# Tuning a minibinder against a Chlamydiota protein-tyrosine-phosphatase

The binder covers a mixed surface on this Chlamydiota protein-tyrosine-phosphatase: a helical stretch with exposed hydrophobic side chains beside a run of acidic ones, and neighbouring loops that present leucine, tyrosine, glutamine and proline. The binder has 63 residues in three helices, with a loop after helix 2 that also lies against the target.

Target sequence: MKTVRVMFVCMGNICRSPAAEGILKHLAQNESLSLHVESCGVGDWHVGQAPDRRIQEASKARGIVLTSRAQQFQKDFFDHFDYILVADKEVLKFLYQYARTPEYKAKIALMTEFSSLYKGQDVPDPYYQPGGAFELVLDMLEESCEGLLNHIRNKEGVT

Starting binder: RRRERERIEARRRLKELMKNPEKYTLEERKRIYEEYREYKLRLFKENGLNITLPSLEEFLAKL

The two are predicted to dock like this:
């Protein structure tokens, strides 16, 4: 069984992408799938930082511990990851400028691509919003990661 | 909190419908989804976030 490699990308790598990373890792614990999951940001503002405390607290209440440290997107990730899943269309546009081949572009999709409820939508940024926003973004990401895991299972599963 | 429990319950009920749609009449499927959709859109708006969800027709077509 080949390891499937997933990179989640948002602008700062402190809220949305760390949460998506933690959620997918958590959901995959009981699966026979071999996954490697990371997250990163387009910007460098937070490189080295832990995730935002508010997303950490909301995640912990669901039994999910966020262990990432912010890192910046690198072009070499197109060679090292099977899925590059972005929080919003702004990040999508940015990464498309750096994806020099159709094969690289094919790896890029919205985090919501595999969600039956949210497909095609941005994951909204909770950073400037009240605390309830973090819970709602986590709901959206859990649904999206559940859909992603089902997709991977169906496509990559039995060998 | 009561609001958190309601959110968890609404999500659970929809997931049960999606997993076992044959256990529900058409009227029940419509009601469950419309209640979920209305509730979720309101919650996101109250928290300064804007999302969309499938129309009833789009949802039922995917079941």
């Amino acid at each position: 069984m080949k390891t499937v490699r997933v990179m989640f990308v948002c602008m700062g790598n402190i809220c949305r992408s760390p949460a998506a990373e933690g959620i997918l890792k958590h959901l995959a614990q009981n699966e026979s799938l071999s996954l490697h999951v990371e997250s990163c940001g387009v910007g460098d503002w937070h490189v080295g930082q832990a995730p935002d405390r508010r997303i950490q607290e909301a995640s912990k209440a669901r039994g999910i511990v966020l262990t990432s440290r912010a890192q910046q997107f690198q072009k070499d990730f197109f060679d090292h990851f099977d899925y590059i899943l972005v929080a919003d269309k702004e990040v999508l546009k940015f990464l498309y400028q750096y994806a020099r081949t159709p094969e690289y572009k094919a790896k890029i999709a919205l985090m919501t691509e595999f969600s039956s409820l949210y497909k095609g939508q941005d994951v909204p940024d909770p950073y400037y919003q009240p605390g309830g926003a973090f819970e709602l973004v986590l709901d959206m990401l859990e649904e999206s990661c559940e859909g992603l895991l089902n997709h991977i299972r169906n496509k990559e599963g039995v060998t | 909190r009561r609001r958190e429990r309601e959110r968890i319950e609404a999500r659970r009920r929809l997931k049960e419908l999606m997993k076992n749609p044959e256990k529900y009449t058409l009227e029940e499927r419509k009601r469950i989804y419309e209640e979920y959709r209305e509730y979720k859109l309101r919650l996101f708006k109250e928290n300064g976030l804007n999302i969309t969800l499938p129309s009833l027709e789009e949802f039922l077509a995917k079941l």

All structures and changes in binding here are computer predictions, not lab measurements. Each round mutates the running best, and its mutations carry forward only if the variant ranks higher.

## The binder loop and its flanking helices

Round 1 tries R7M+P54V. In helix 1, binder R7 forms salt bridges with target E135 and D139 while sitting near the like-charged target R62; in the loop, binder P54 rests on target L117. Predicted binding is reduced, and the model cannot place the variant reliably. Losing either the charge pairing or the rigid proline could be responsible.

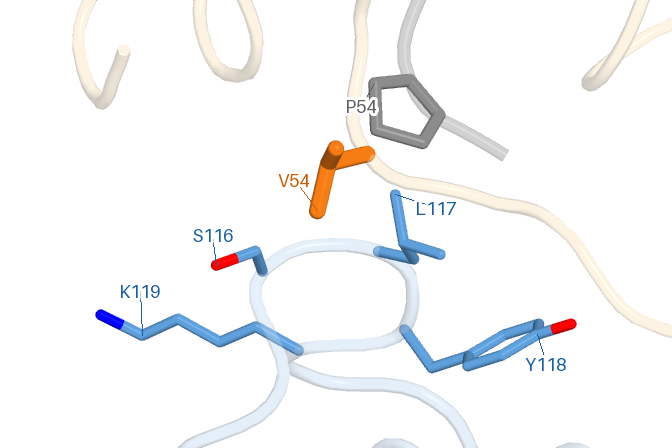
P54V beside target S116, L117 and Y118, with the old side chain in gray, the new one in orange and target residues in blue. The close-ups each come from a single predicted structure, whose polar contacts are dashed; a bond that most other predictions lack is treated as absent in the text.

Round 2, L53F, changes a loop leucine that touches target L117 and Y118. Predicted binding is essentially unchanged. The phenylalanine keeps only the Y118 contact, while binder F44, L49 and I51 pick up hydrophobic contacts, so the trade may roughly balance.

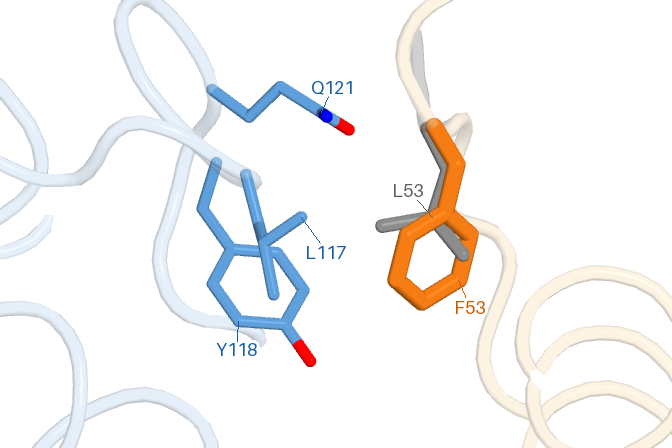
L53F with target L117, Y118 and Q121.

In round 3, N47E replaces a helix 2 asparagine nestled against target G132, A133 and L136. The variant is less likely to bind, by the model, and has no dependable bound structure. A carboxylate is probably costly to bury against this uncharged patch.

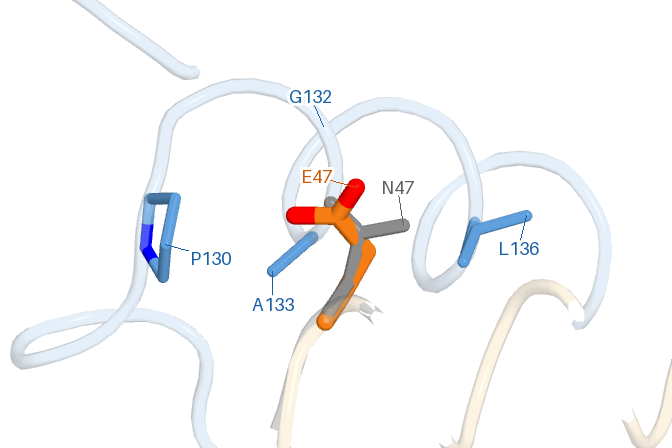
N47E near target G132, A133 and L136.

Round 4 makes G48S, at a loop glycine that only grazes target Q129. The result is a large predicted loss, with the binder's placement left uncertain. So faint a contact does not explain it. Glycine can adopt backbone angles that other residues disfavor, and the turn out of helix 2 may need them.

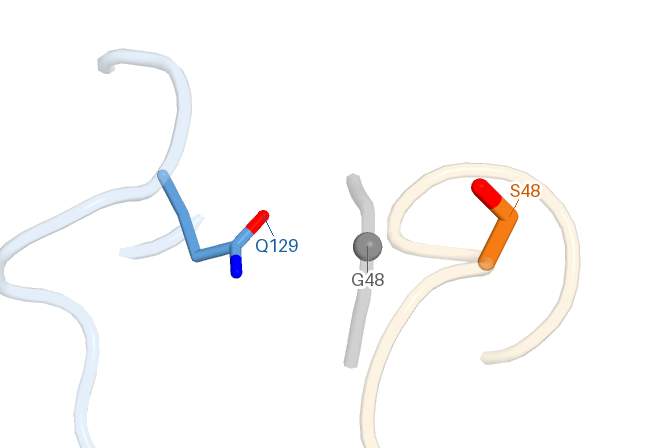
G48S overlaid on the earlier design's pose, with target Q129.

Round 5 is L53D+F59W. Binder L53 lies against target L117 and Y118, and binder F59 reaches the same leucine from helix 3. Predicted binding is much weaker, and no trustworthy pose emerges. Either the charge in a hydrophobic cluster or the larger ring could be the cause.

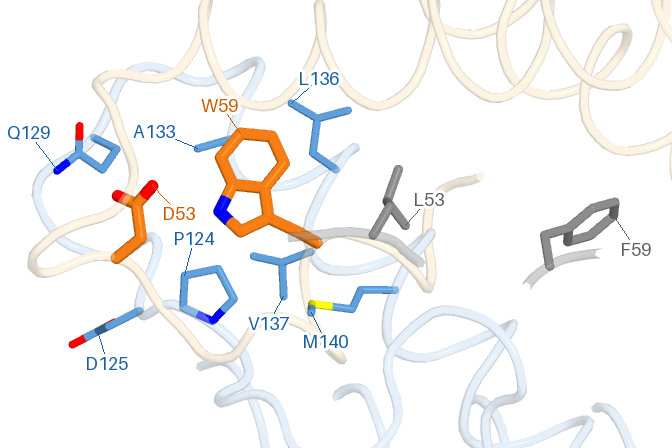
L53D+F59W overlaid on the earlier design's pose, with target residues including P124, L136 and M140.

## Facing the target's acidic stretch

Round 6 tests R7H, at the arginine that pairs with target E135 and D139. Predicted binding holds steady, so the starting design remains the running best. The histidine hydrogen-bonds to target D139, and binder R11 stops packing against target E142. A polar contact seems able to stand in for the salt bridges here.

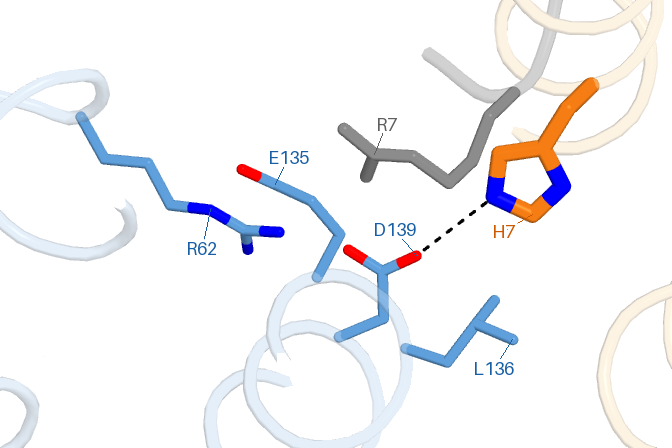
R7H among target R62, E135, L136 and D139.

Round 7 brings K40Q to helix 2, where the lysine forms a salt bridge with target D139. This variant is predicted to bind much more tightly and becomes the running best. The glutamine hydrogen-bonds to target Y118, and binder M18 settles onto target L117, though binder R11 loses its packing against target E142. A neutral amide is plausibly cheaper to bury beside hydrophobic residues than a charge, even one with a partner.

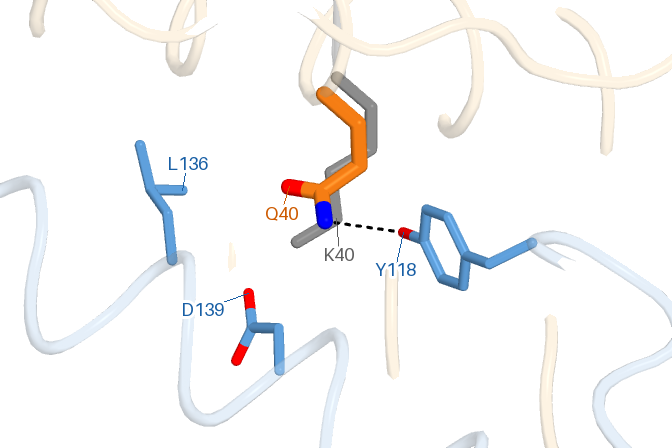
K40Q with target Y118, L136 and D139.

## Over target L117 and L136

Round 8, F59V, shrinks the helix 3 side chain that covers target L117. Predicted binding is weaker. Valine hardly reaches that leucine, and binder M18 loses it too. New contacts from binder F44 and K62 apparently cannot make up for the thinner cover.

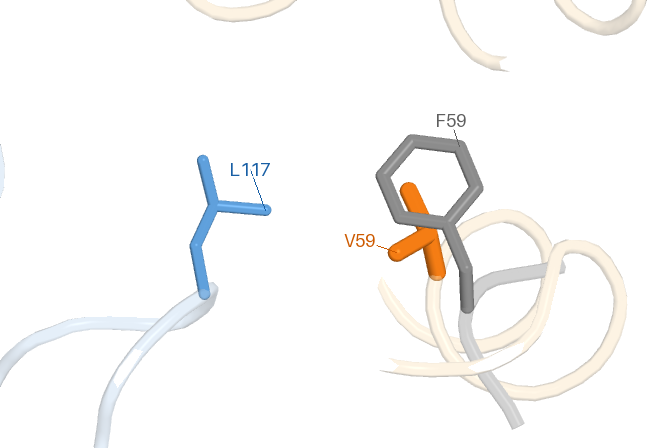
F59V next to target L117.

Round 9, L43A, shrinks a helix 2 side chain that leans on target L136. It gives a predicted gain and joins K40Q in the running best. Alanine still touches that leucine, binder R7 now reaches it while moving away from target E135 and R62, and binder F44 meets target M140. Less bulk may let the helix seat more comfortably.

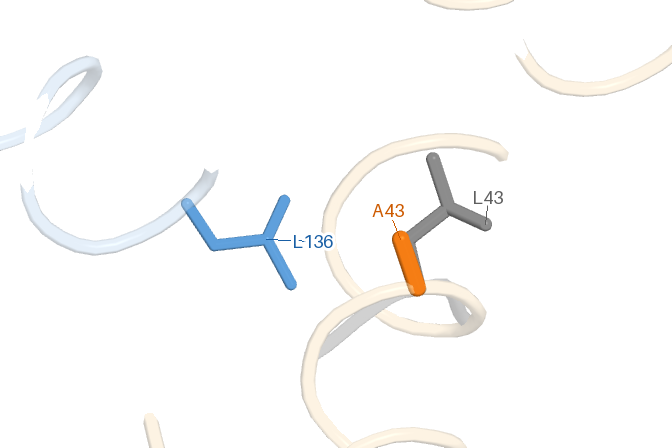
L43A next to target L136.

## Along the target's loops

In round 10, I51E alters a binder loop residue that now contacts target M140. Predicted binding stays about level, so isoleucine remains. The glutamate touches target P124 and M140, while other binder residues both gain and lose packing. Its methylene groups may supply the contact while its charge stays in water.

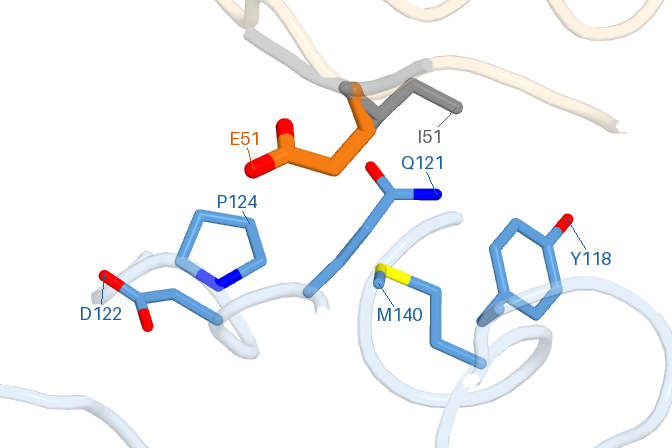
I51E with target Y118, Q121, P124 and M140.

Round 11 tries T52K. This loop threonine hydrogen-bonds to target Q121 through both backbone and side chain. There is no appreciable change in predicted binding. Lysine retains just the backbone bond, which suggests the hydroxyl is dispensable.

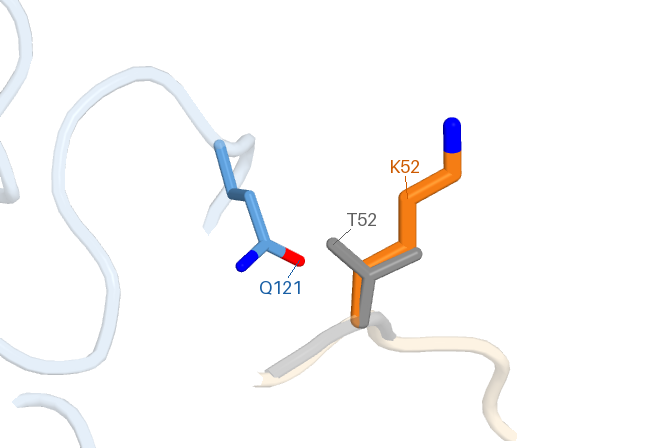
T52K beside target Q121.

Round 12 combines R1S+I51V. Binder R1 has no lasting contact with the target, and binder I51 sits against target M140. Predicted binding is improved, and both mutations carry forward. The serine stays free of the target, while the valine touches target Y118, P124 and M140. Binder F44 gains target Y118 as binder Q40 loses its hydrogen bond there, and binder L49 trades target Q129 for L136. A snugger loop is a reasonable explanation, but neither mutation is tested alone.

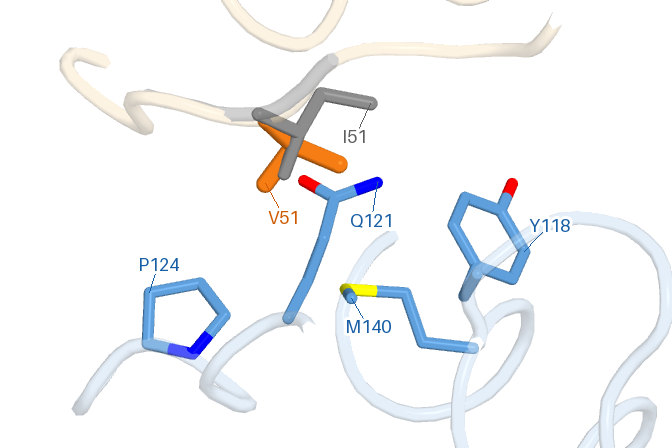
I51V among target Y118, Q121, P124 and M140.

Round 13 makes M18L in helix 1, where the methionine touches target L117. The variant is about as likely to bind, by the model, and is not kept. Leucine gives up that contact and merely brushes target E143. Other binder residues around target L117 may cover it well enough.

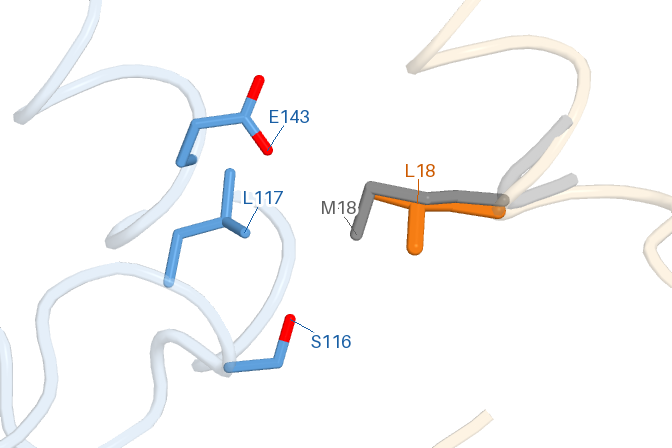
M18L with target S116, L117 and E143.

Round 14 is P54W+K62E. Binder P54 rests on target L117, and binder K62, in helix 3, lightly contacts target S116. The pair is predicted to bind more weakly. Tryptophan lies against target S116 instead, and the glutamate finds no stable partner, although binder Q40 regains its bond to target Y118. The proline may matter, since both variants lacking it lose ground, but each carries a second mutation.

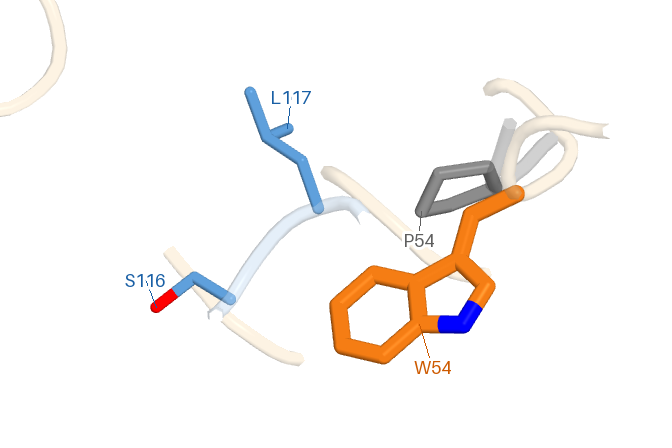
P54W beside target S116 and L117.

In round 15, L49F enlarges a loop residue lying across target P124, A133 and L136. Predicted binding barely moves, and leucine stays. The ring touches target P124, Q129 and A133; binder Q40 bonds to target Y118, and binder N47 loses target G132. This site appears to have room for either hydrophobic shape.

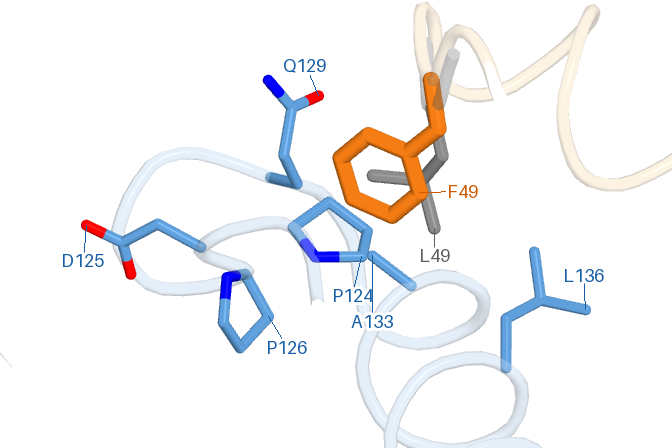
L49F with target P124, Q129, A133 and L136.

## Helix 2 and the adjoining loop

Round 16 tests A43Y, at the alanine facing target L136. Predicted binding is sharply reduced. Tyrosine still contacts the leucine, but binder N47 no longer packs against target A133. The ring probably props the end of helix 2 away from the surface.

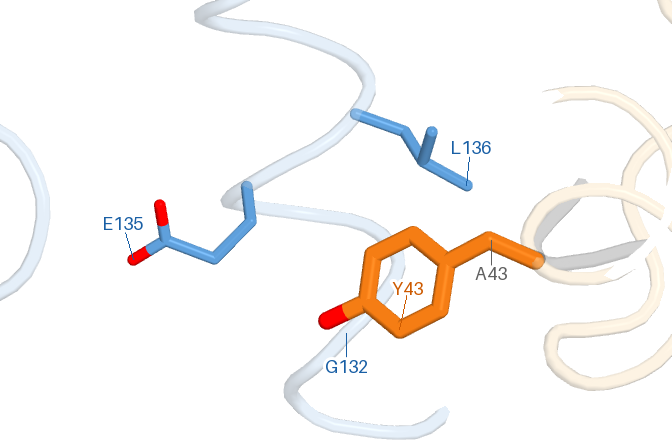
A43Y near target G132, E135 and L136.

Round 17, A43F, puts a ring with no hydroxyl at the same contact with target L136. This variant is far less likely to bind, by the model. The leucine contact survives, but binder N47 loses target A133 and binder F44 loses target M140. With alanine ahead of leucine and both aromatics, size looks like the deciding property.

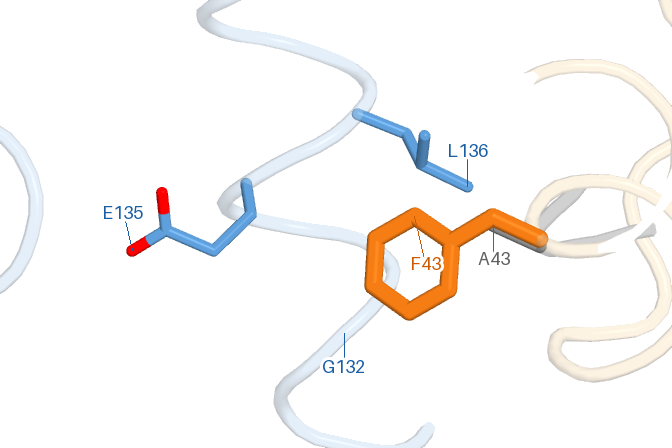
A43F near target G132, E135 and L136.

Round 18 makes L49I+L53S in the loop. Binder L49 touches target P124, A133 and L136, and binder L53 touches target Y118. A large predicted loss follows. Isoleucine keeps the same partners, whereas serine only skims target L117 and Q121, and binder M18, N47 and V51 each lose some packing. Removing hydrophobic bulk at position 53 is the likelier cause, though isoleucine's branching could contribute.

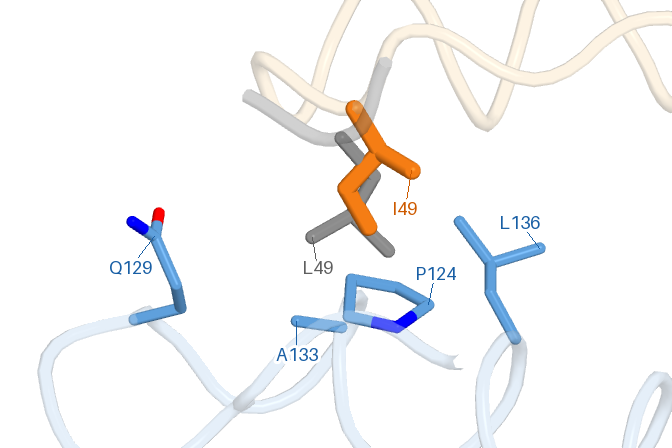
L49I with target P124, Q129, A133 and L136.

Round 19, T52N, revisits the threonine whose backbone and side chain bond to target Q121. Predicted binding is effectively unchanged, so threonine stays. As with lysine, only the backbone hydrogen bond persists, and it seems to be enough.

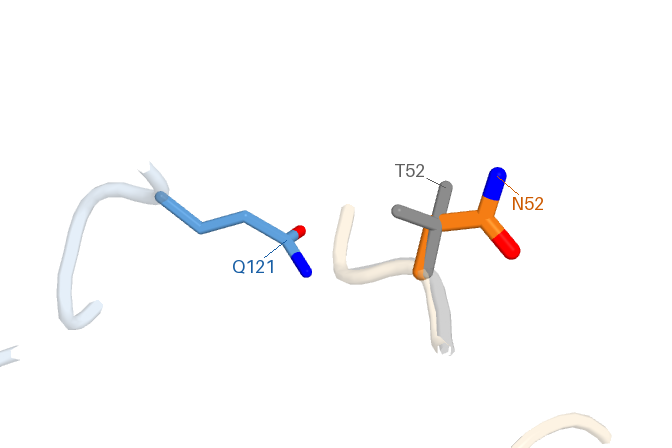
T52N beside target Q121.

## The whole interface

The overall best is the round 12 design, which carries R1S+K40Q+L43A+I51V. It is predicted to bind much more tightly than the start, and its interface is modelled with confidence.

Final binder: SRRERERIEARRRLKELMKNPEKYTLEERKRIYEEYREYQLRAFKENGLNVTLPSLEEFLAKL

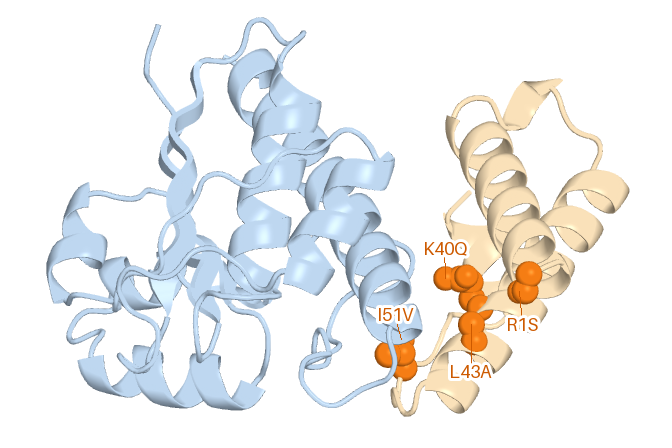
The final complex, with the target in pale blue, the binder in pale orange and the side chains that differ from the start as orange spheres.

The predictions favor a closely seated helix 2. That means a small residue at binder position 43 over target L136, with binder F44 against target Y118, L136 and M140, and binder N47 against target G132 and A133. At binder position 40, neutral glutamine is strongly preferred to lysine; in the final model it hydrogen-bonds to target D139.

In the binder loop, they favor glycine at 48 and hydrophobic side chains at 49 and 53, where leucine and phenylalanine both serve. Valine fits at 51, although glutamate does about as well as isoleucine there. Position 52 appears to work through its backbone and accepts different polar side chains.

Around this core, binder L14, M18, Y36, P54 and F59 enclose target L117, with phenylalanine preferred to valine at 59. Binder R7, R11 and K15 complement the target's acidic stretch from D139 to E146, and histidine is tolerated at 7.

By these predictions, the things to avoid in the binder are bulk at 43, a negative charge at 47, replacing the glycine at 48 and shrinking 59. Small polar or acidic residues at 53 and loss of the proline at 54 also look risky, though that evidence comes only from paired mutations.